Client: Which surface of the target does the binder cover?

Consultant: A patch of short helical stretches and neighboring loops on a dienelactone hydrolase family protein from Actinomycetes. It offers both acidic and basic side chains, along with exposed backbone.

Client: The target sequence is: DCPAAVDGPVALVGYCMGAQLALYTAGTHPDRVAAVAGFHGARLATDLPDSPHLLADRITAEVYFGQAENDSAKELERLEKALSEAGVRHRCEVYPGTQHGYTQADTSAYDEEGDRRHRAAMLDLLSRTFRQQSR

The starting nanobody is: QVQLQESGGGLVQPGGSLRLSCAASGTIIRLVQMGWYRQAPGKERELVASIFDDDDALYAESVEGRFTISRDNVKNTLYLQMNSLKPEDTAMYYCRDKRYDSWGQGTQVTVSS

The two are predicted to dock like this:
């Protein structure tokens, strides 16, 4: 082993369209992405052929989503089914009382409890992801 | 260059047991997510069980409590212990290295009275 080498695997965190991109990236680079956390994500499971839920079979990362109550429940259900069938460790939650953008402090969508919950979930995922390595 | 070779399939009566093996080379199975999949005639291939590099495991609902995925890191071999077999478990079973998307050629399991 070379202890001075290298980029180990990474975690990706995404918001809104960034959550779509993070999930997509986990599917196209499974050797590089160890975890994905998405929050009030958009377009996670569409009918288009490049929809990220269609890459679930290639995902090796652990996946967490904290979605707003007004985000698409149908898309979240579709994503969760794809992740389960592909053997992806995941947890998808809807945060009660929130709307899309609940983490954005300078907007009317901001929800302090939702923001705090999302930070806690993100840190929990990162803690599990980067403690699990053994040789 | 990953090579996976399944074995251990066969004909068994309902309620019986089988242990499938998957010998691997070109990958270190301790470091990757490995899985067992199956395909019954006329059906799509489906996940049966998966094991992660931290030994956590996931199972399809249809096999939970009856099947156990495990591995021997010294022999670099993945296992599927299948207990309480049912006719519905009849399928070709495949080993997969999910990191490199490599598949074995499969081993047939037939559960019939």
């Amino acid at each position: 082993d070379c202890p001075a080498a290298v980029d180990g695997p990474v975690a990706l965190v995404g918001y809104c369209m960034g959550a779509q991109l993070a999930l997509y990236t986990a599917g196209t680079h499974p050797d590089r992405v160890a975890a994905v956390a998405g929050f009030h994500g958009a377009r996670l499971a569409t009918d288009l052929p490049d929809s990220p839920h269609l890459l679930a079979d290639r995902i090796t990362a652990e996946v967490y989503f904290g979605q707003a109550e007004n985000d698409s429940a149908k898309e979240l259900e579709r994503l969760e089914k794809a992740l389960s069938e592909a053997g992806v460790r995941h947890r998808c939650e809807v945060y009660p009382g929130t709307q899309h953008g609940y983490t954005q402090a300078d907007t009317s969508a901001y929800d302090e409890e939702g923001d705090r919950r999302h930070r806690a979930a993100m840190l929990d995922l990162l803690s599990r992801t980067f403690r699990q390595q053994s040789r | 260059q990953v090579q996976l070779q399944e074995s251990g399939g066969g004909l068994v009566q309902p309620g019986g047991s089988l242990r499938l093996s998957c010998a691997a080379s070109g990958t270190i199975i301790r470091l990757v997510q490995m899985g067992w999949y199956r395909q019954a005639p006329g059906k799509e291939r489906e996940l049966v069980a998966s094991i992660f590099d931290d030994d956590d495991a996931l199972y399809a609902e249809s096999v939970e409590g009856r099947f156990t995925i495990s591995r021997d890191n010294v022999k670099n071999t993945l296992y599927l212990q299948m207990n309480s077999l049912k006719p519905e478990d009849t399928a070709m079973y495949y080993c997969r290295d999910k990191r490199y998307d490599s598949w074995g050629q499969g081993t047939q399991v037939t559960v019939s009275s």

How should I read your answers?

Consultant: Nothing here comes from an assay: the structures and all effects on binding are model predictions. Numbering runs sequentially along each chain, without an antibody scheme. Each design is compared with the parent, meaning the best design so far.

Client: What does R96L do in CDR3?

Consultant: It ranks far lower. The parent's Arg96 makes a salt bridge with target Asp57 and a hydrogen bond to its backbone. Leucine's side chain can do neither, and the model finds no reliable pose.

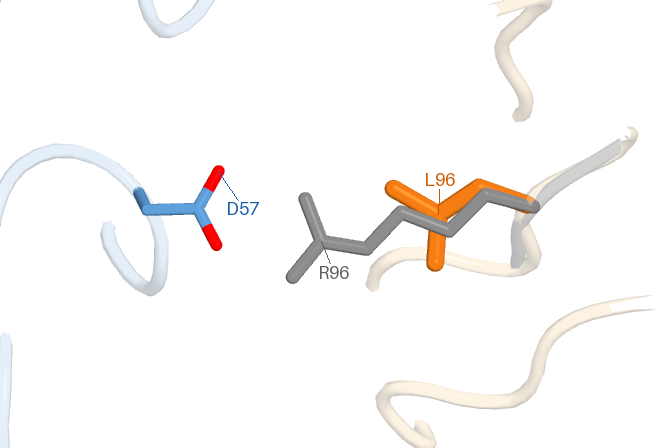
R96L by target Asp57, overlaid on the parent's pose, with the old side chain gray, the new one orange and target residues blue. In every panel, a dashed line is a polar contact in that particular model; the description keeps to bonds found in a majority of the models.

Client: And K98T, in the same loop?

Consultant: Predicted affinity is much lower. The binder's Lys98 hydrogen bonds to the backbone of target Ile59 and Ala86. Threonine is probably too short to bridge them, and the binder's placement becomes uncertain.

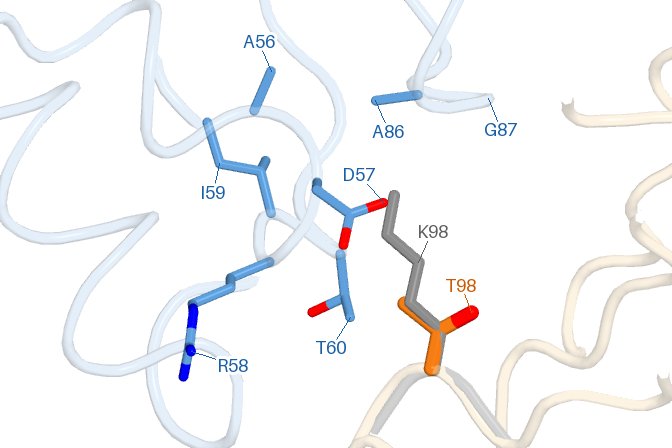
K98T overlaid on the parent's pose, near target Ile59 and Ala86.

Client: How does L58W/R99Y fare?

Consultant: It is strongly disfavored by the calculation. In the parent, Leu58 of CDR2 only grazes target Gly87, Val88 and Arg89, while Arg99 of CDR3 grazes target Asp31. Two aromatic rings may crowd these edges, but with no dependable pose, neither can be singled out.

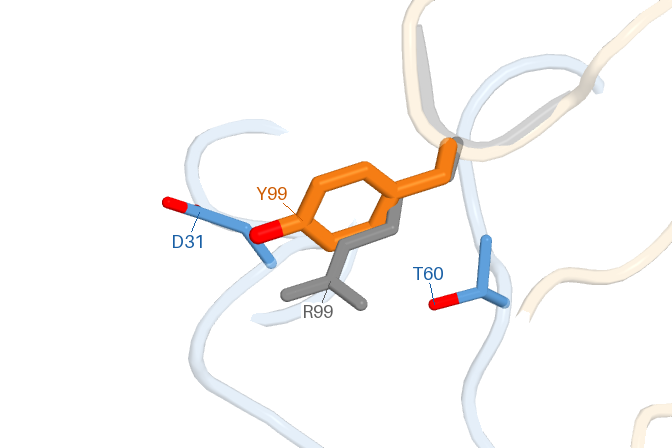
R99Y overlaid on the parent's pose, with target Asp31 and Thr60.

Client: What about L58E?

Consultant: It is far inferior by the score, again without a trustworthy pose. Glutamate might seem a good partner for target Arg89, and the light contacts of the binder's Leu58 do not explain so large a drop.

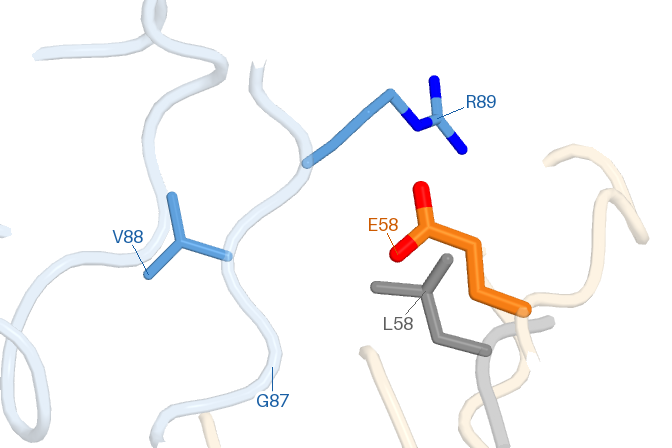
L58E beside target Gly87, Val88 and Arg89.

Client: What happens with R96Y/K98N?

Consultant: The pair is predicted to impair binding severely. Both replacements can hydrogen bond, but neither keeps the positive charge or flexible reach used to engage target Asp57, Ile59 and Ala86. No convincing pose emerges, as when either position changes alone.

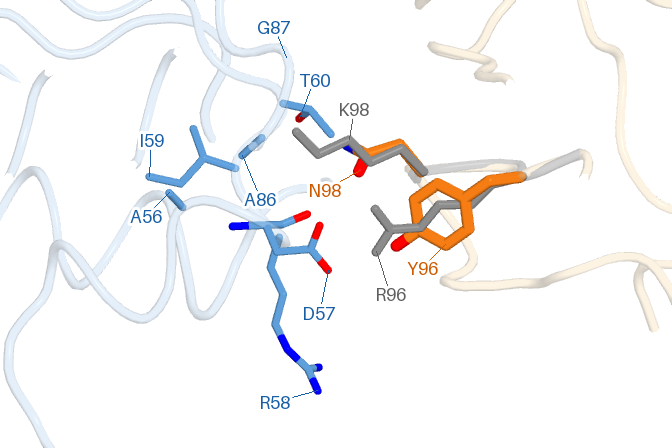
R96Y/K98N overlaid on the parent's pose, around target Asp57, Ile59 and Ala86.

Client: And R99D/D101N, both in CDR3?

Consultant: That design ranks lower. The binder's residue 99 trades a faint contact with target Asp31 for one with target Thr60. Its Asp101, which lies close to the like-charged target Asp57, becomes an asparagine with no steady contact. This pair alone cannot tell us which change costs more.

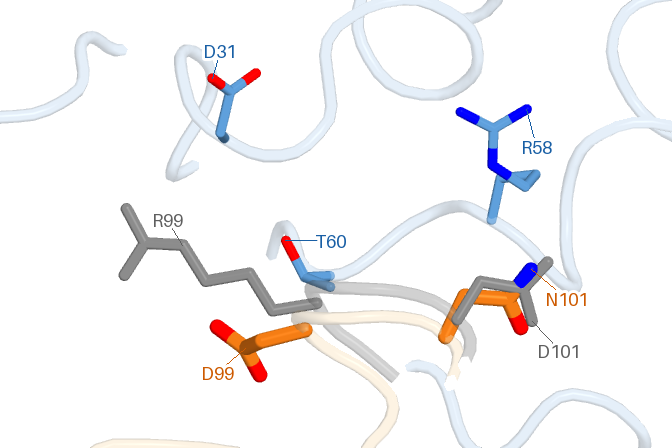
R99D/D101N with target Asp31, Arg58 and Thr60.

Client: What does D101N do by itself?

Consultant: Predicted affinity is higher, and this becomes the parent. The binder's Asn101 rests against target Arg58, and swapping an acid for a similarly sized amide probably relieves repulsion from target Asp57. That points to Asp99 as the liability in the previous pair, perhaps because target Asp31 is also negative.

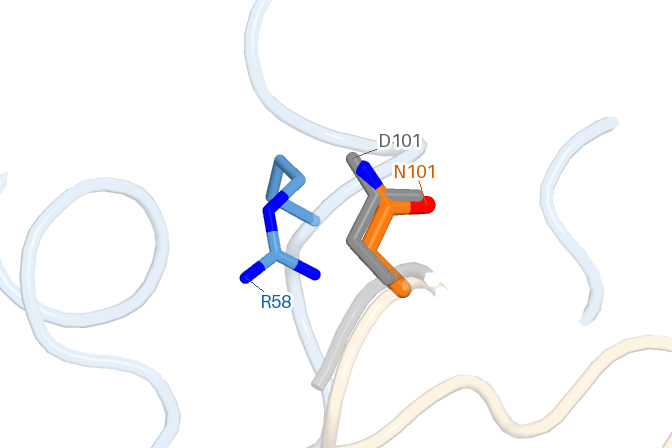
D101N next to target Arg58.

Client: How about Q33F/R99L?

Consultant: The calculation favors it, so both changes carry forward. In CDR1, Gln33 gives up a hydrogen bond to the backbone of target Gly87, and Phe33 lies against target Thr60. Leu99 packs against target Asp31, where arginine only brushed target Arg58 and Thr60.

Elsewhere, the binder's Asp53 gains a salt bridge with target Arg89, its Leu58 meets that same arginine, and its Asp54 meets target Gln132, although its Arg96 loses the backbone hydrogen bond. With so much shifting, neither change earns the credit alone.

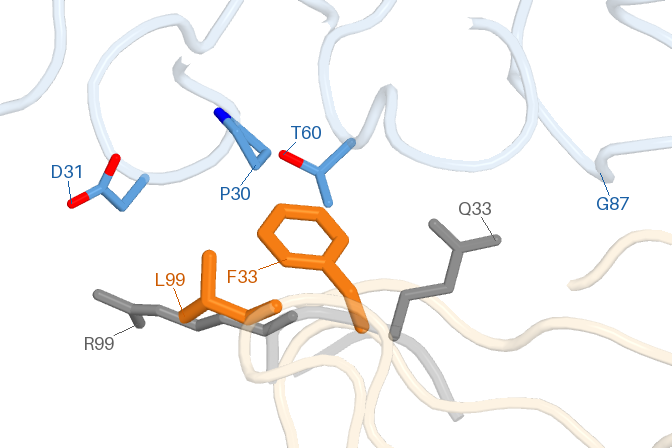
Q33F/R99L among target Pro30, Asp31, Thr60 and Gly87.

Client: What comes of F33Q/Y100H?

Consultant: It is superior by the score and becomes the parent, keeping Leu99 and Asn101. The binder's Gln33 trades the ring's contact with target Thr60 for the hydrogen bond to target Gly87. Its Arg96 regains the bond to the backbone of target Asp57, and its Leu99 now reaches target Pro30, while its Asp53 and Leu58 let go of target Arg89. Neither tyrosine nor histidine at CDR3 position 100 touches the target steadily, so the restored bonds are a plausible explanation, though histidine could act indirectly.

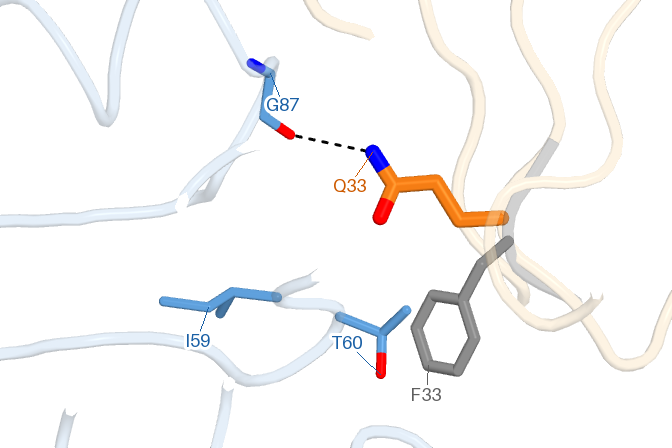
F33Q near target Ile59, Thr60 and Gly87.

Client: And R96K/N101W?

Consultant: This ranks lower. Lys96 keeps the charge but scarcely reaches target Asp57, losing arginine's salt bridge and hydrogen bond. Trp101 covers target Asp57 and Arg58, where asparagine meets only Arg58. The binder's Lys98 also loses target Ile59 and Thr60, and its Gln33 shifts from target Gly87 to Thr60. The extra packing apparently cannot make up for the disturbed polar network, though either change could cause that disturbance.

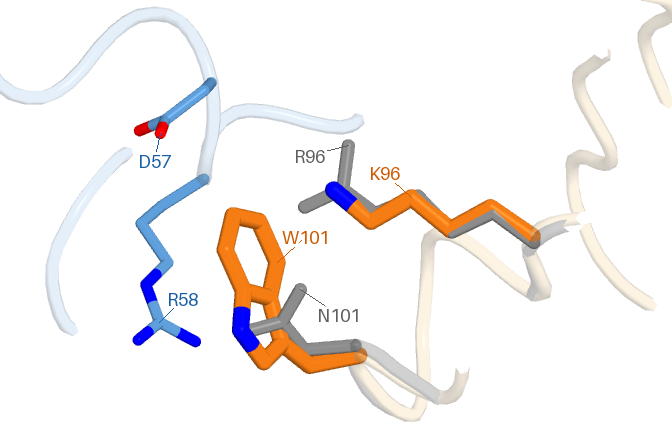
R96K/N101W with target Asp57 and Arg58.

Client: What is the effect of D54L in CDR2?

Consultant: It is predicted to impair binding. The parent's Asp54 forms a salt bridge with target Arg89 and a hydrogen bond with target Gln132. Leucine lies against target Gln132 and Arg135 but supplies neither bond, and the binder's Gln33 and Arg96 lose their bonds to the target backbone too. An acid seems better matched to this basic corner.

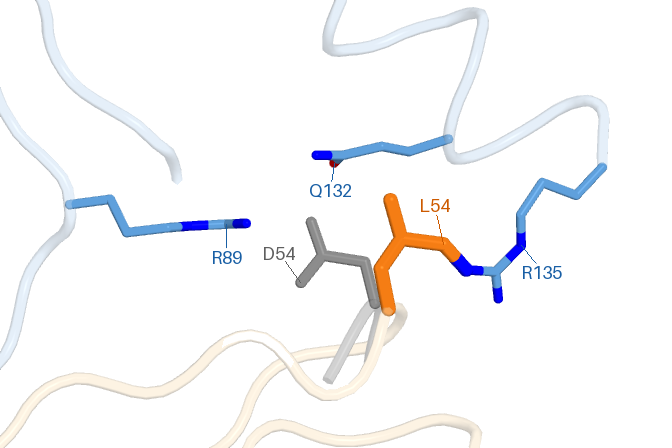
D54L among target Arg89, Gln132 and Arg135.

Client: How does L99N compare?

Consultant: It ranks about level, so the parent stays. Leu99 packs against target Pro30 and Asp31, and its backbone hydrogen bonds to target Arg58. Asparagine merely skims target Thr60, and the binder's Gln33 moves its hydrogen bond from target Gly87 to Thr60. Leucine's packing thus looks dispensable, or the new contacts compensate.

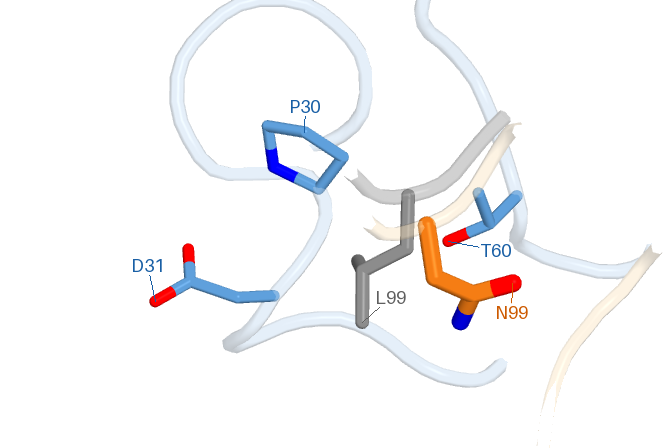
L99N with target Pro30, Asp31 and Thr60.

Client: What about F52N in CDR2?

Consultant: Predicted affinity is far lower. The parent's Phe52 lies against target Arg89, whereas asparagine makes no lasting contact, and the binder's Asp54 loses its salt bridge to that arginine. An aromatic face suits arginine's flat, charged group and may hold it in place for the acid.

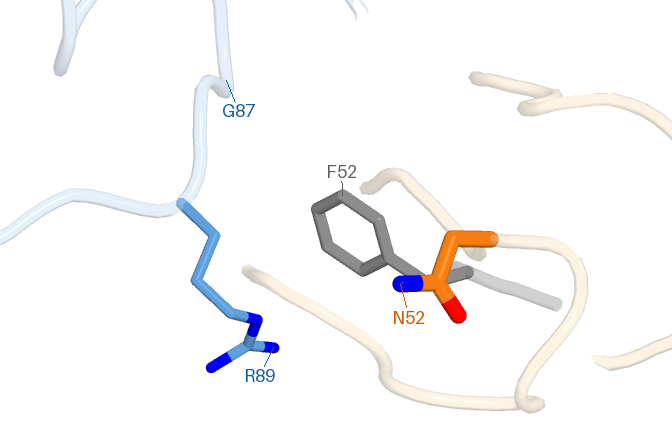
F52N beside target Gly87 and Arg89.

Client: And L99D/N101S?

Consultant: The calculation strongly disfavors it. Both positions lose touch with the target: 99 with Pro30, Asp31 and Arg58, and 101 with Arg58. The binder's Arg96 also loses its backbone hydrogen bond, and its Asp54 and Lys98 lose packing. Since neutral asparagine is tolerated at 99, negative charge near target Asp31 is a suspect, but serine may share the blame.

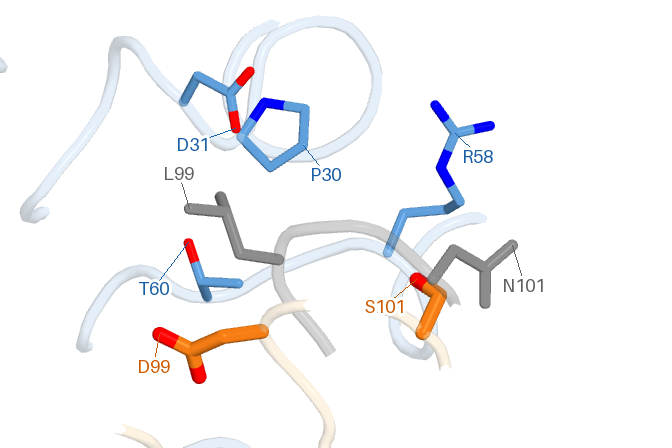
L99D/N101S with target Pro30, Asp31, Arg58 and Thr60.

Client: What does Q33L do?

Consultant: By the score, it is inferior. Leucine packs against target Thr60, as phenylalanine does, but cannot make glutamine's hydrogen bond to target Gly87. The binder's Ser50 takes up a bond to Gly87 and its Leu47 meets target Glu85 and Gly87, apparently without compensating. A polar side chain seems better suited to this exposed backbone.

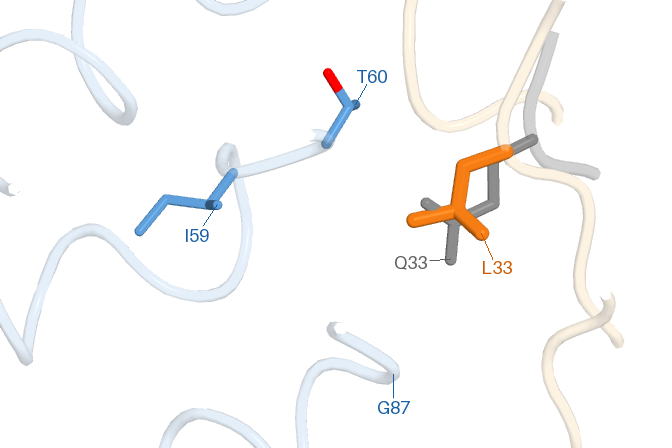
Q33L near target Ile59, Thr60 and Gly87.

Client: How does L58V/L99R do?

Consultant: It ranks lower. The parent's Leu58 now sits against target Gly87, which the shorter valine hardly reaches. Arg99 keeps contact with target Asp31 but loses Pro30 and the backbone bond to Arg58. Either loss could matter.

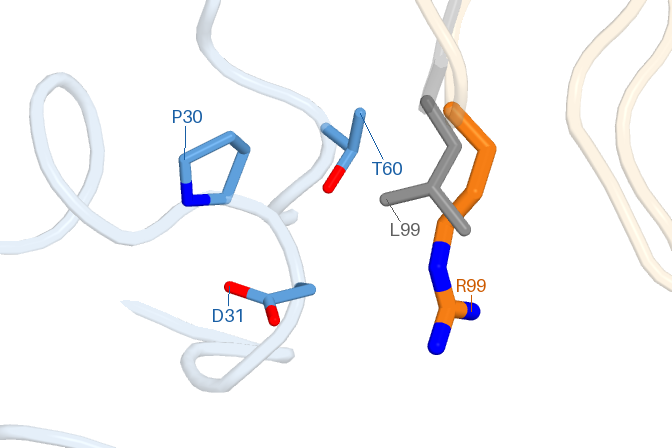
L99R from L58V/L99R, with target Pro30, Asp31 and Thr60.

Client: And A57T/L99R?

Consultant: Predicted affinity is lower. The binder's position 57, in CDR2, makes no steady contact as alanine or threonine. Arg99 only grazes target Asp31, giving up leucine's contacts, while the binder's Asp54 and Lys98 lose packing against target Gln132 and Thr60, respectively. Arginine is common to both pairs, which suggests it suits 99 less well, though neither design isolates it.

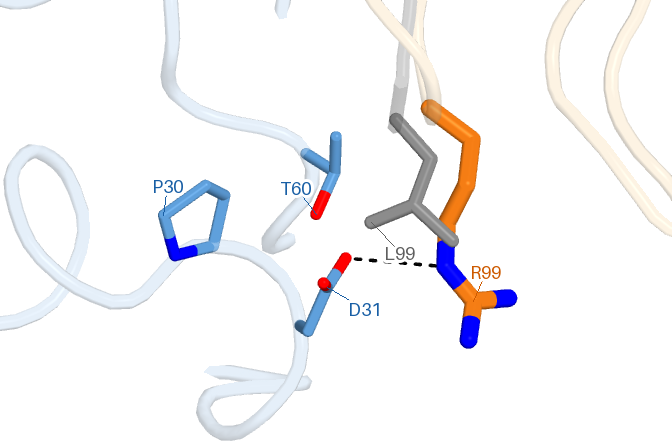
L99R from A57T/L99R, with target Pro30, Asp31 and Thr60.

Client: Which design is best overall?

Consultant: The one carrying R99L/Y100H/D101N, with Gln33 restored. It ranks far higher than the start and its modelled interface is confident, though real binding remains unknown.

Its sequence is: QVQLQESGGGLVQPGGSLRLSCAASGTIIRLVQMGWYRQAPGKERELVASIFDDDDALYAESVEGRFTISRDNVKNTLYLQMNSLKPEDTAMYYCRDKLHNSWGQGTQVTVSS

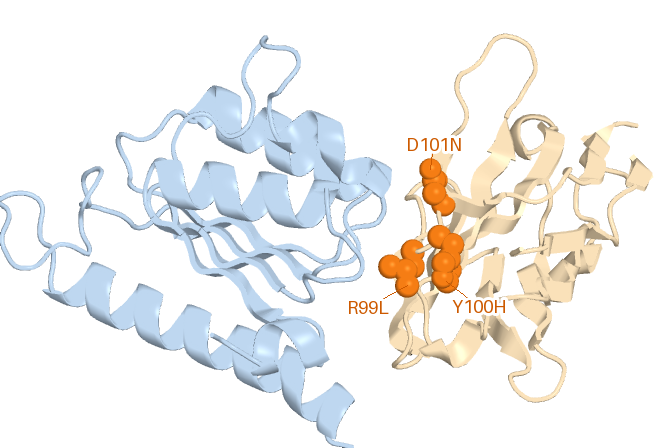
The final complex, with the target pale blue, the binder pale orange and side chains that differ from the start as orange spheres.

Client: So what does this target want from a binder?

Consultant: The predictions favor two anchoring regions. In CDR3, they favor long basic side chains: Arg96 to pair with target Asp57, and Lys98 to reach the backbone of target Ile59 and Ala86. In CDR2, they favor aromatic Phe52 and acidic Asp54 around target Arg89. The binder's Asp56 also forms a salt bridge there, though it is never varied.

Between these regions, they favor the binder's Gln33 hydrogen bonding to target Gly87, with its Leu58 packed alongside. At the CDR3 edge they favor neutral residues: asparagine at 101, and leucine or asparagine at 99. His100 has no demonstrated role of its own.

They argue against acids at binder positions 58, 99 and 101, against shortening or neutralizing the basic anchors, against removing the ring at 52, and against trading the polar bonds at 33 or 54 for hydrophobic contact.